Side-chain changes in a nanobody designed against a universal stress protein

The target was the universal stress protein of Amylibacter sp. SFDW26: MTMYSKILIPIAPDHLGHVAAALELAEVLRAKDGKIILMSAIEAAPAHMQSHMPDDYLIKEKAEAVAKLQKDADGHGNTEVMVVTGKPSGSILEHAKLTNSDCIIIGSHKPDYMDYFIGSTAARVVRHAQCSVHVIR

The starting nanobody, numbered sequentially rather than by an antibody scheme, was: QVQLQESGGGLVQAGGSLRLSCAASGSNISIDDTGWYRQAPGKQREFVAISEGTYEYYAGSVKGRFTISRDNAKNTVYLQMNSLEPEDTAVYYCNVQSGYFYYWGQGTQVTVSA

A model of the two together, with the target as the first chain:
């Protein structure tokens, strides 16, 4: 059975608080002293929308994500939270490398018509990751 | 390892004030990116005040009543809480961001009685 030393779990901002399945899987897959990193990438609004946003909107979104992810992390030992600003797939790939994660657990769950965007993130991660990737359907 | 210790909590009547302190220790610590969060029993942890660079941001429920500040010489973050209301009752946690990760204290209880 493969036991990972560091598992990165990216969570889309609109799915914060819905991480139980990924955390359960990570507990099964991690080595005894393995680390779990819960990650969210906060994407800046498109340029045309930014003039309608408060100047501090990214900082507030980041703080809210931190609070929600830390609640999930508190239920699991040796689990840390990472919230970054950037495009989802690029941020996931970059930070998996920077943290030396040897596994990514990523959702490909598809609610309605918005699935294509989330699905393309998972597809890019699977295609380009240099570590193991577990996709949860 | 960064270690954080909150202090200054306690029981206070509505309309009163408290000042919370969060002392940071450890090698190569920075309190430039720091925040206060709170969690009432059975509720989600929520952001209260964030200090990031030269910017300060507050939850709407505390804006105008709470002030975050820091003393870099003492590696200490503060939360001045004025005009306290019973709804402010919670365990208050400070955090700092170091590198990519957040480090948290153990929390300090604040109880506001009617």
């Amino acid at each position: 059975m493969t036991m990972y030393s560091k598992i990165l779990i990216p969570i889309a901002p609109d799915h914060l608080g819905h991480v139980a399945a990924a955390l359960e899987l990570a507990e099964v897959l991690r080595a005894k002293d393995g680390k779990i990193i819960l990650m969210s990438a906060i994407e800046a609004a498109p340029a045309h929308m930014q003039s309608h946003m408060p100047d501090d909107y990214l900082i507030k979104e980041k703080a809210e994500a931190v609070a929600k992810l830390q609640k999930d992390a508190d239920g699991h030992g040796n689990t840390e939270v990472m919230v970054v600003t950037g495009k989802p797939s690029g941020s996931i790939l970059e930070h998996a490398k920077l943290t030396n994660s040897d596994c990514i657990i990523i959702g490909s769950h598809k609610p309605d018509y918005m699935d294509y965007f989330i699905g393309s993130t998972a597809a890019r991660v699977v295609r380009h990751a240099q570590c193991s990737v577990h996709v949860i359907r | 390892q960064v270690q954080l210790q909150e202090s200054g909590g306690g029981l206070v009547q509505a309309g009163g004030s408290l000042r919370l302190s969060c002392a940071a220790s450890g090698s190569n610590i920075s309190i430039d990116d720091t925040g206060w969060y709170r969690q009432a029993p059975g509720k989600q942890r929520e952001f209260v005040a964030i200090s990031e660079g030269t910017y300060e941001y507050y939850a709407g429920s505390v804006k105008g009543r709470f002030t975050i500040s820091r003393d870099n010489a003492k590696n200490t973050v503060y939360l001045q809480m004025n005009s306290l209301e019973p709804e402010d009752t919670a365990v208050y946690y400070c955090n700092v961001q170091s590198g990519y990760f957040y480090y948290w204290g153990q929390g300090t209880q604040v109880t506001v009685s009617a």

All structures were predicted, and every binding outcome was computed from their interfaces rather than measured.

The first variant changed tyrosine 58 to glutamate, tyrosine 100 to serine and phenylalanine 101 to tyrosine, and it scored below the starting template. In the binder's CDR3 loop, Tyr100 had rested against target Met82 and His95, and Phe101 against target Ile37, Glu80 and Met82, while Tyr58 in CDR2 had no stable contact. The variant could not be placed reliably, so no single cause could be identified.

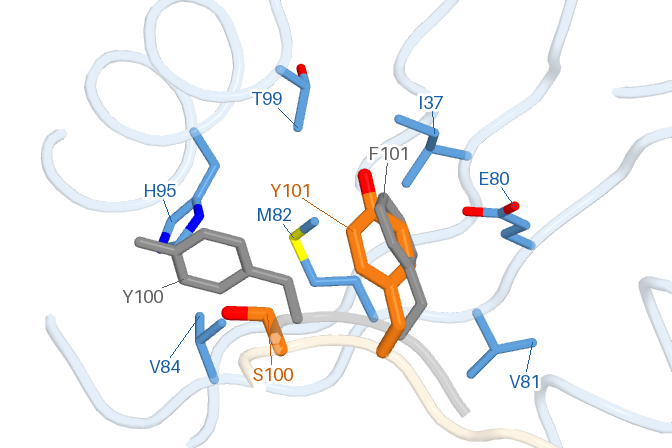
Tyrosine 100 to serine and phenylalanine 101 to tyrosine near target Ile37, Met82 and His95, with old side chains gray, new ones orange and target residues blue. Each close-up shows one of several predicted models, with close polar atoms joined by dashes; the discussion ignores those that don't recur across predictions.

Changing tyrosine 100 to phenylalanine and phenylalanine 101 to tryptophan reduced predicted binding. Both positions remained aromatic, yet no dependable binding mode emerged, suggesting that the surface around target Met82 required more than aromatic character.

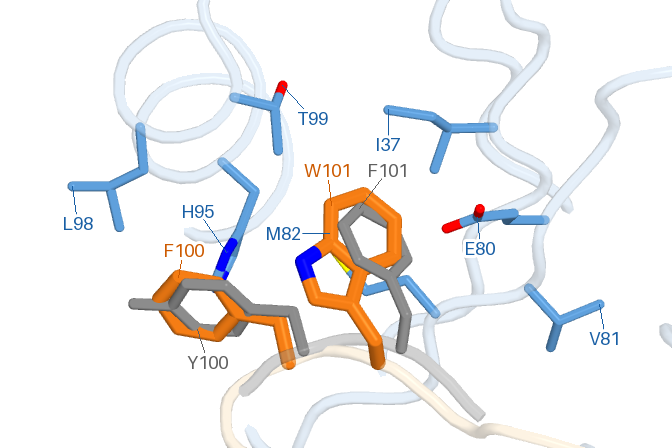
Tyrosine 100 to phenylalanine and phenylalanine 101 to tryptophan, beside target Ile37, Met82 and His95.

A single CDR2 change, tyrosine 57 to valine, greatly improved predicted binding. Tyr57 had touched only target Asp56, whereas Val57 also met Ile59 and Lys60 on the adjoining helix, and binder Tyr55 gained contact with target Asp55. The compact, branched side chain probably let the loop settle closer. This variant became the template.

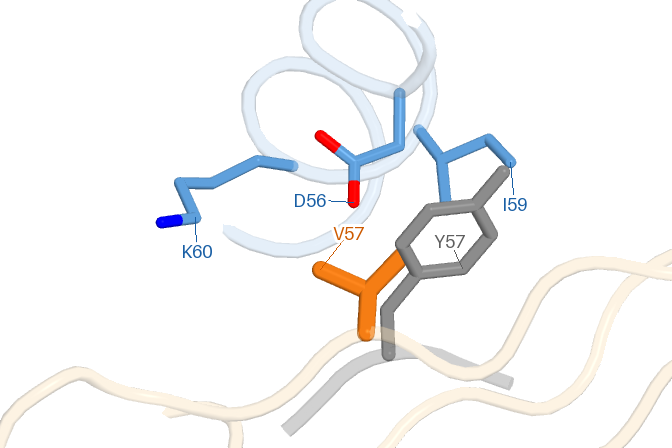
Tyrosine 57 to valine, with target Asp56, Ile59 and Lys60.

Predicted binding was essentially unchanged by asparagine 28 to aspartate, glutamine 97 to leucine and phenylalanine 101 to isoleucine. Binder position 28, in CDR1, made no lasting contact either way. Leu97 lost the glutamine's hydrogen bond to target Lys62, Ile101 retained only target Glu80, and binder Arg45 left target Ala67. These losses had little apparent cost, but the template was kept.

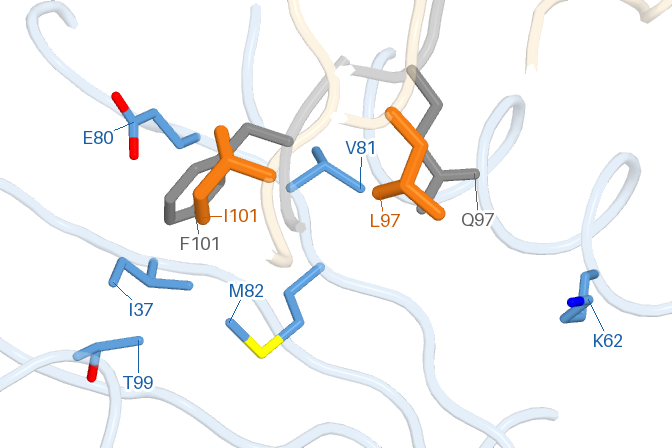
Glutamine 97 to leucine and phenylalanine 101 to isoleucine, with target Ile37, Lys62, Glu80 and Met82.

The variant combining valine 57 to tyrosine with tyrosine 102 to valine scored far below the template. It had no reliable pose, whereas Val57 had engaged target Asp56, Ile59 and Lys60, and Tyr102 in CDR3 had covered target Val66 and Val81. Reversing the earlier gain at 57 could have accounted for the decline, leaving the effect of Val102 unresolved.

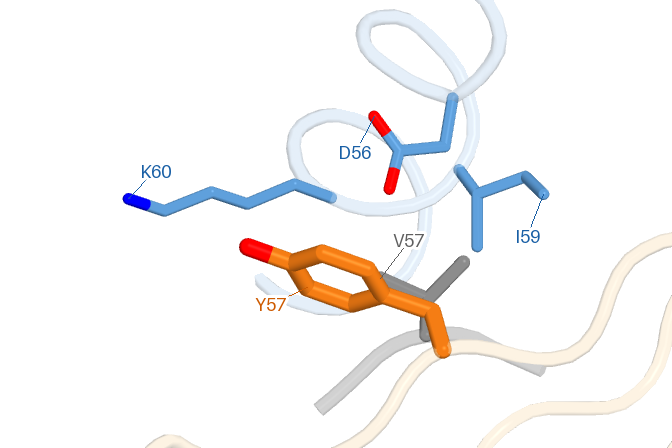
Valine 57 to tyrosine, beside target Asp56, Ile59 and Lys60.

Tyrosine 102 to glutamate, made alone, was computed to be strongly unfavorable. The tyrosine had lain across a nonpolar patch formed by target Val66, on the helix, and Val81, on a strand. No convincing complex was obtained, plausibly because burying a carboxylate against two valines would strip away its water without compensation.

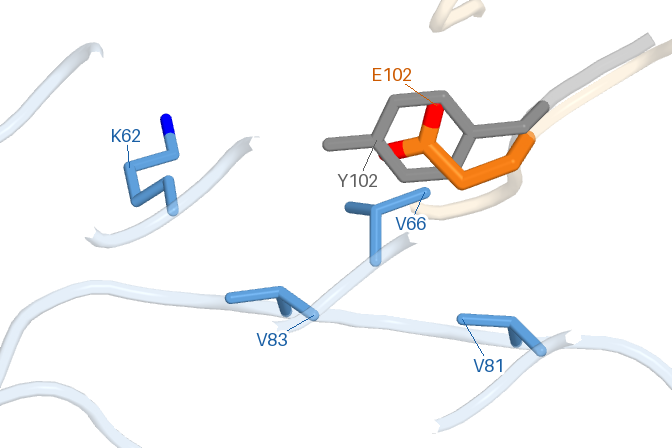
Tyrosine 102 to glutamate, with target Lys62, Val66, Val81 and Val83.

Together, glutamate 52 to valine, tyrosine 55 to lysine and tyrosine 102 to glutamine scored about level with the template and were not retained. Val52 still touched target Ile59 but gave up the salt bridge to target Lys62, which binder Asp33 took over. Lys55 hydrogen-bonded to the backbone of target Asp55, and the uncharged Gln102 stayed against both target valines. In the binder framework, Gln44 reached target Lys71, while Arg45 lost target Ala67 and its salt bridge to Asp74. Gains and losses may have cancelled.

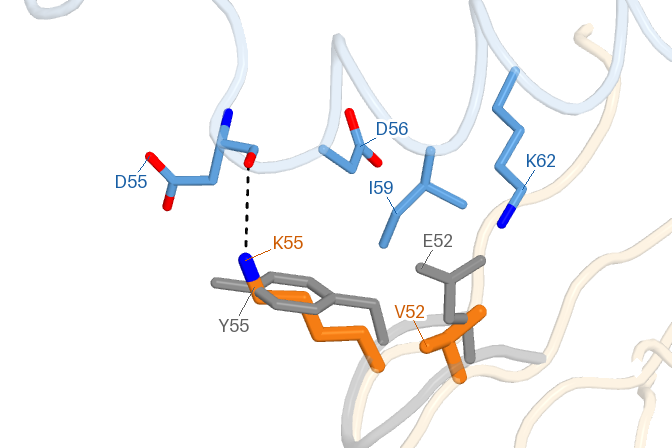
Glutamate 52 to valine and tyrosine 55 to lysine, near target Asp55, Ile59 and Lys62.

A variant carrying asparagine 28 to threonine, phenylalanine 101 to isoleucine and tyrosine 102 to valine outperformed the template in silico and replaced it. Thr28 formed no steady contact, and Ile101 this time kept target Ile37, Glu80 and Met82. Val102 preserved the contacts with target Val66 and Val81 and added a backbone-to-backbone hydrogen bond with Val81. Beta-branched residues favor extended backbones, which may have helped CDR3 pair with the target strand, although no change was isolated. Elsewhere, binder Tyr37 hydrogen-bonded to the backbone of target Ala63 and binder Gln44 met target Lys71, while binder Arg45 released target Ala67 and Asp74, and binder Gln97 released target Lys62.

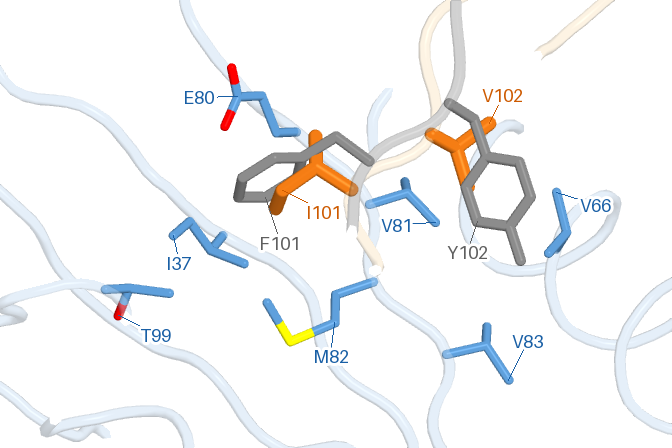
Phenylalanine 101 to isoleucine and tyrosine 102 to valine, with target Ile37, Val66, Val81 and Met82.

With glutamate 52 to aspartate, tyrosine 100 to phenylalanine and tyrosine 103 to methionine, predicted binding was sharply reduced. In the template, Glu52 had paired with target Lys62, Tyr100 had lain against target Met82, Val84 and His95, and Tyr103 had only grazed target Glu80. The shorter acid or the missing hydroxyl at 100 might have been responsible, but the variant's placement was too uncertain to tell.

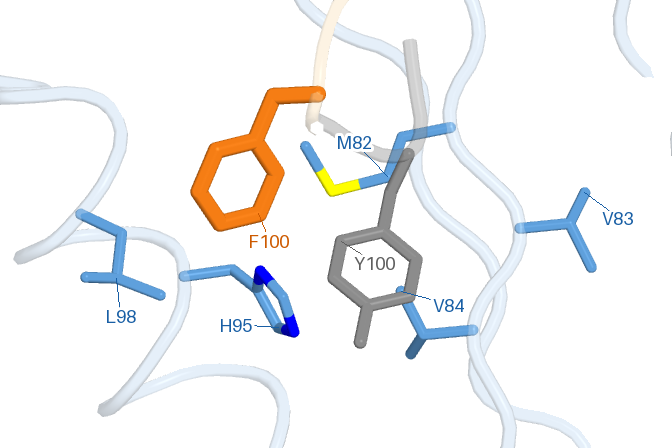
Tyrosine 100 to phenylalanine, overlaid on the template's pose, with target Met82, Val84 and His95.

Isoleucine 50 to leucine, in CDR2, underperformed by a wide margin in silico. Both isomers contacted target Ile59 and Ala63, but binder framework residue Phe47 lost its contact with target Glu64. The different branching may have disturbed the fit along the helix in this template, though the contacts hardly explained so large an effect.

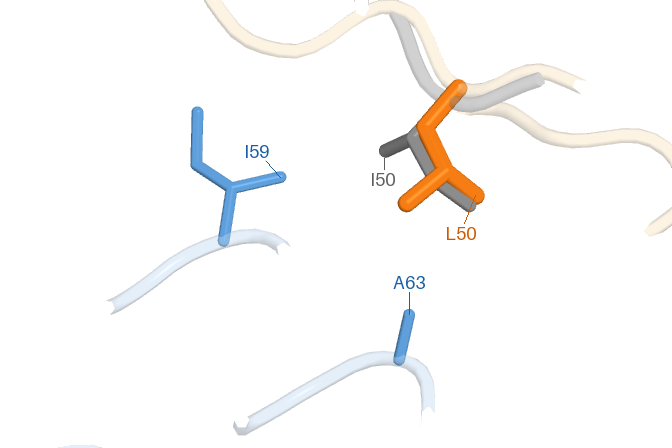
Isoleucine 50 to leucine, beside target Ile59 and Ala63.

The pairing of tyrosine 55 to phenylalanine with isoleucine 101 to valine was computed to be highly unfavorable. Phe55 kept the contact with target Ile59, whereas Val101 lost target Ile37 and Met82 and held only Glu80. Valine was probably too short to reach the nonpolar strand residues, although a contribution from position 55 could not be excluded.

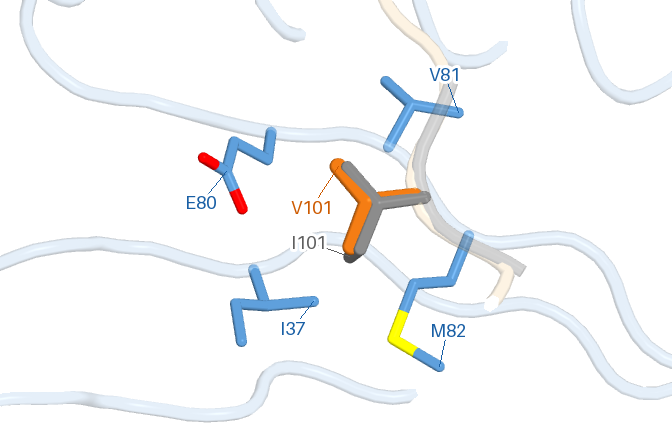
Isoleucine 101 to valine, with target Ile37, Glu80 and Met82.

Changing isoleucine 31 to asparagine, threonine 34 to valine and valine 102 to tyrosine reduced predicted binding. Neither CDR1 position engaged the target consistently, before or after. Tyr102 reached target Val83, and binder Arg45 regained its salt bridge to target Asp74, but the backbone bond to target Val81 disappeared. Binder Tyr37 also lost its bond to target Ala63, and binder Ile101 left target Ile37. Close backbone pairing thus seemed to matter more than the ring's extra reach.

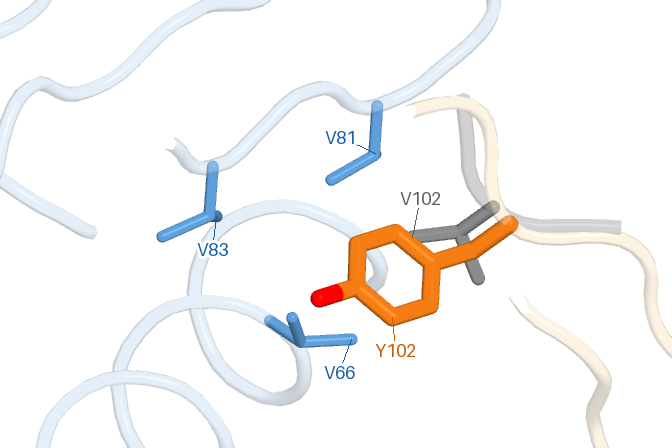
Valine 102 to tyrosine, near target Val66, Val81 and Val83.

Valine 57 to glutamine, combined with tyrosine 100 to tryptophan, scored far below the template. These changes altered both the valine beside target Asp56, Ile59 and Lys60 and the ring beside target Met82, Val84 and His95. No trustworthy pose remained to distinguish added polarity at one site from added bulk at the other.

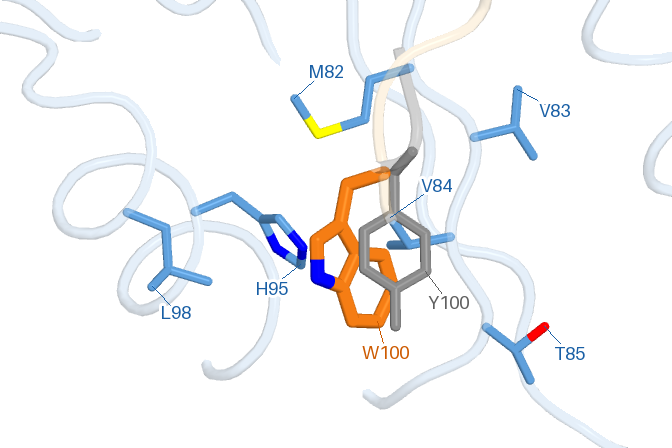
Tyrosine 100 to tryptophan, with target Met82, Val84, His95 and Leu98.

The variant with isoleucine 50 to threonine and tyrosine 55 to leucine underperformed in silico. Leu55 maintained contact with target Ile59, but Thr50 merely brushed target Ile59 and Ala63, where isoleucine had sat snugly. A smaller, polar side chain probably covered this nonpolar helix face poorly, though the two changes were not separated.

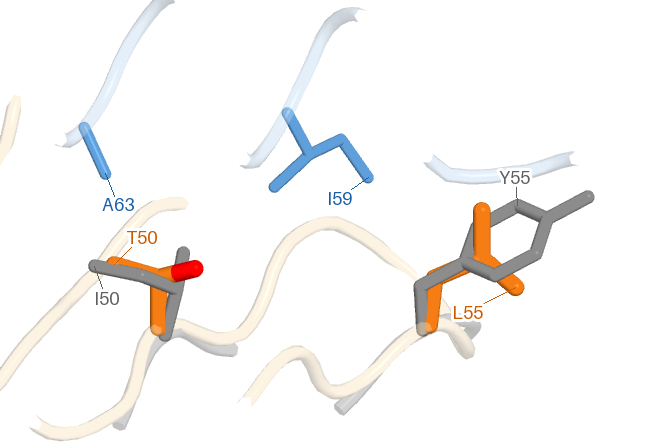
Isoleucine 50 to threonine and tyrosine 55 to leucine, beside target Ile59 and Ala63.

Tyrosine 55 to arginine and tyrosine 103 to phenylalanine were jointly computed to be favorable, and both entered the template. Arg55 kept the contact with target Ile59 and added a hydrogen bond to the backbone of target Asp55, while Phe103, like the tyrosine, only skimmed target Glu80. A long cationic side chain plausibly suited this acidic target loop. However, lysine had made the same bond in a variant with no net gain, and arginine was not tested alone.

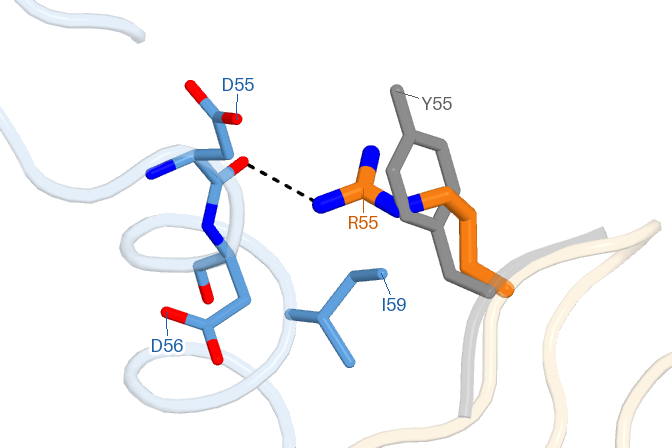
Tyrosine 55 to arginine, with target Asp55, Asp56 and Ile59.

On its own, valine 102 to threonine greatly reduced predicted binding. Thr102 retained the backbone pairing and packing with target Val81 and added a hydrogen bond to that residue's backbone, but it lost target Val66. Since the two side chains are similar in shape, the result suggested that the extra polar bond could not replace nonpolar contact with the helix.

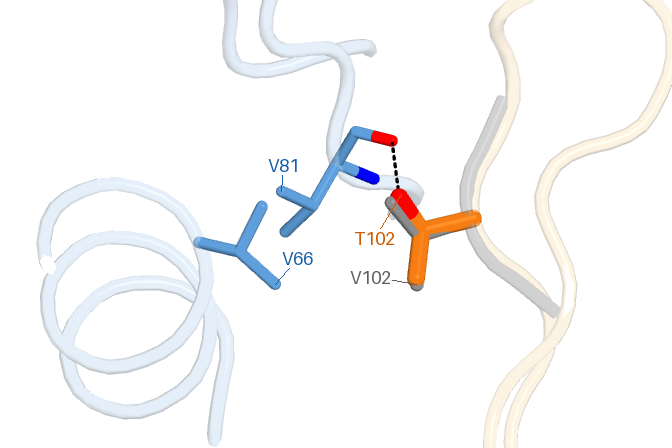
Valine 102 to threonine, with target Val66 and Val81.

Isoleucine 50 to leucine, glycine 99 to glutamate and tyrosine 100 to histidine left predicted binding about the same, and the template stood. Leu50 touched target Ala63 but no longer Ile59, binder position 99 remained at the fringe of target Met82, and His100 preserved the contacts with target Met82, Val84 and His95. The contacts did not explain why leucine, so costly alone in an earlier template, was tolerated here.

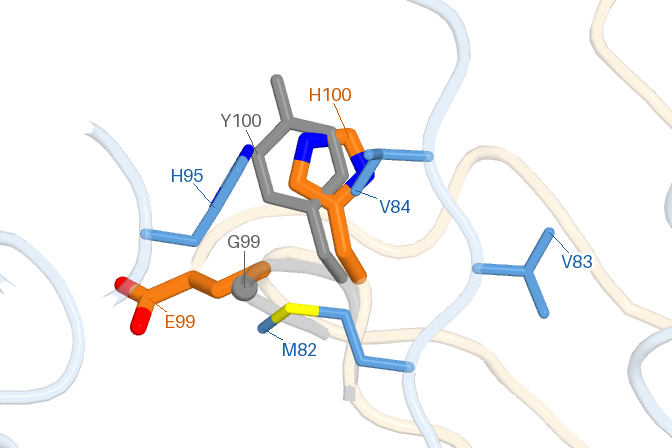
Glycine 99 to glutamate and tyrosine 100 to histidine, near target Met82, Val84 and His95.

The best design therefore differed from the start by Thr28, Arg55, Val57, Ile101, Val102 and Phe103. It scored far above the starting nanobody and had a confidently predicted interface. Its sequence was: QVQLQESGGGLVQAGGSLRLSCAASGSTISIDDTGWYRQAPGKQREFVAISEGTREVYAGSVKGRFTISRDNAKNTVYLQMNSLEPEDTAVYYCNVQSGYIVFWGQGTQVTVSA

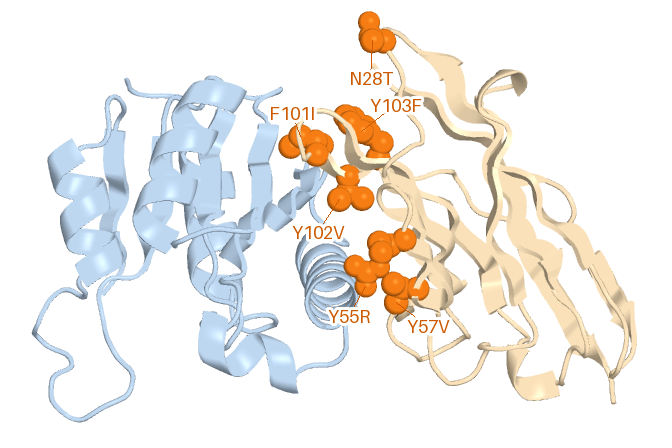
The final complex, with the target pale blue, the binder pale orange and side chains differing from the start shown as orange spheres.

Overall, the predictions favored compact, branched, nonpolar side chains at two sites. Binder Ile50 and Val57 covered the target helix around Ile59, while Ile101 met target Ile37 and Met82, and Val102 bridged target Val66 and Val81 and paired with the strand backbone. Around these, the favored binder placed a cationic hydrogen-bond donor at 55 beside the acidic loop, glutamate at 52 opposite target Lys62, although that pairing appeared replaceable, and a polar aromatic ring at 100, tyrosine or possibly histidine. Binder framework residues Tyr37, Gln44, Phe47 and Trp104, never varied, lined the helix, with Trp104 hydrogen-bonding to target Gln70.

Single changes argued against tyrosine at 57, glutamate or threonine at 102 and, depending on context, leucine at 50. Less certainly, because they appeared only in combinations, the predictions disfavored threonine at 50, valine, tyrosine or tryptophan at 101, and serine, phenylalanine or tryptophan at 100.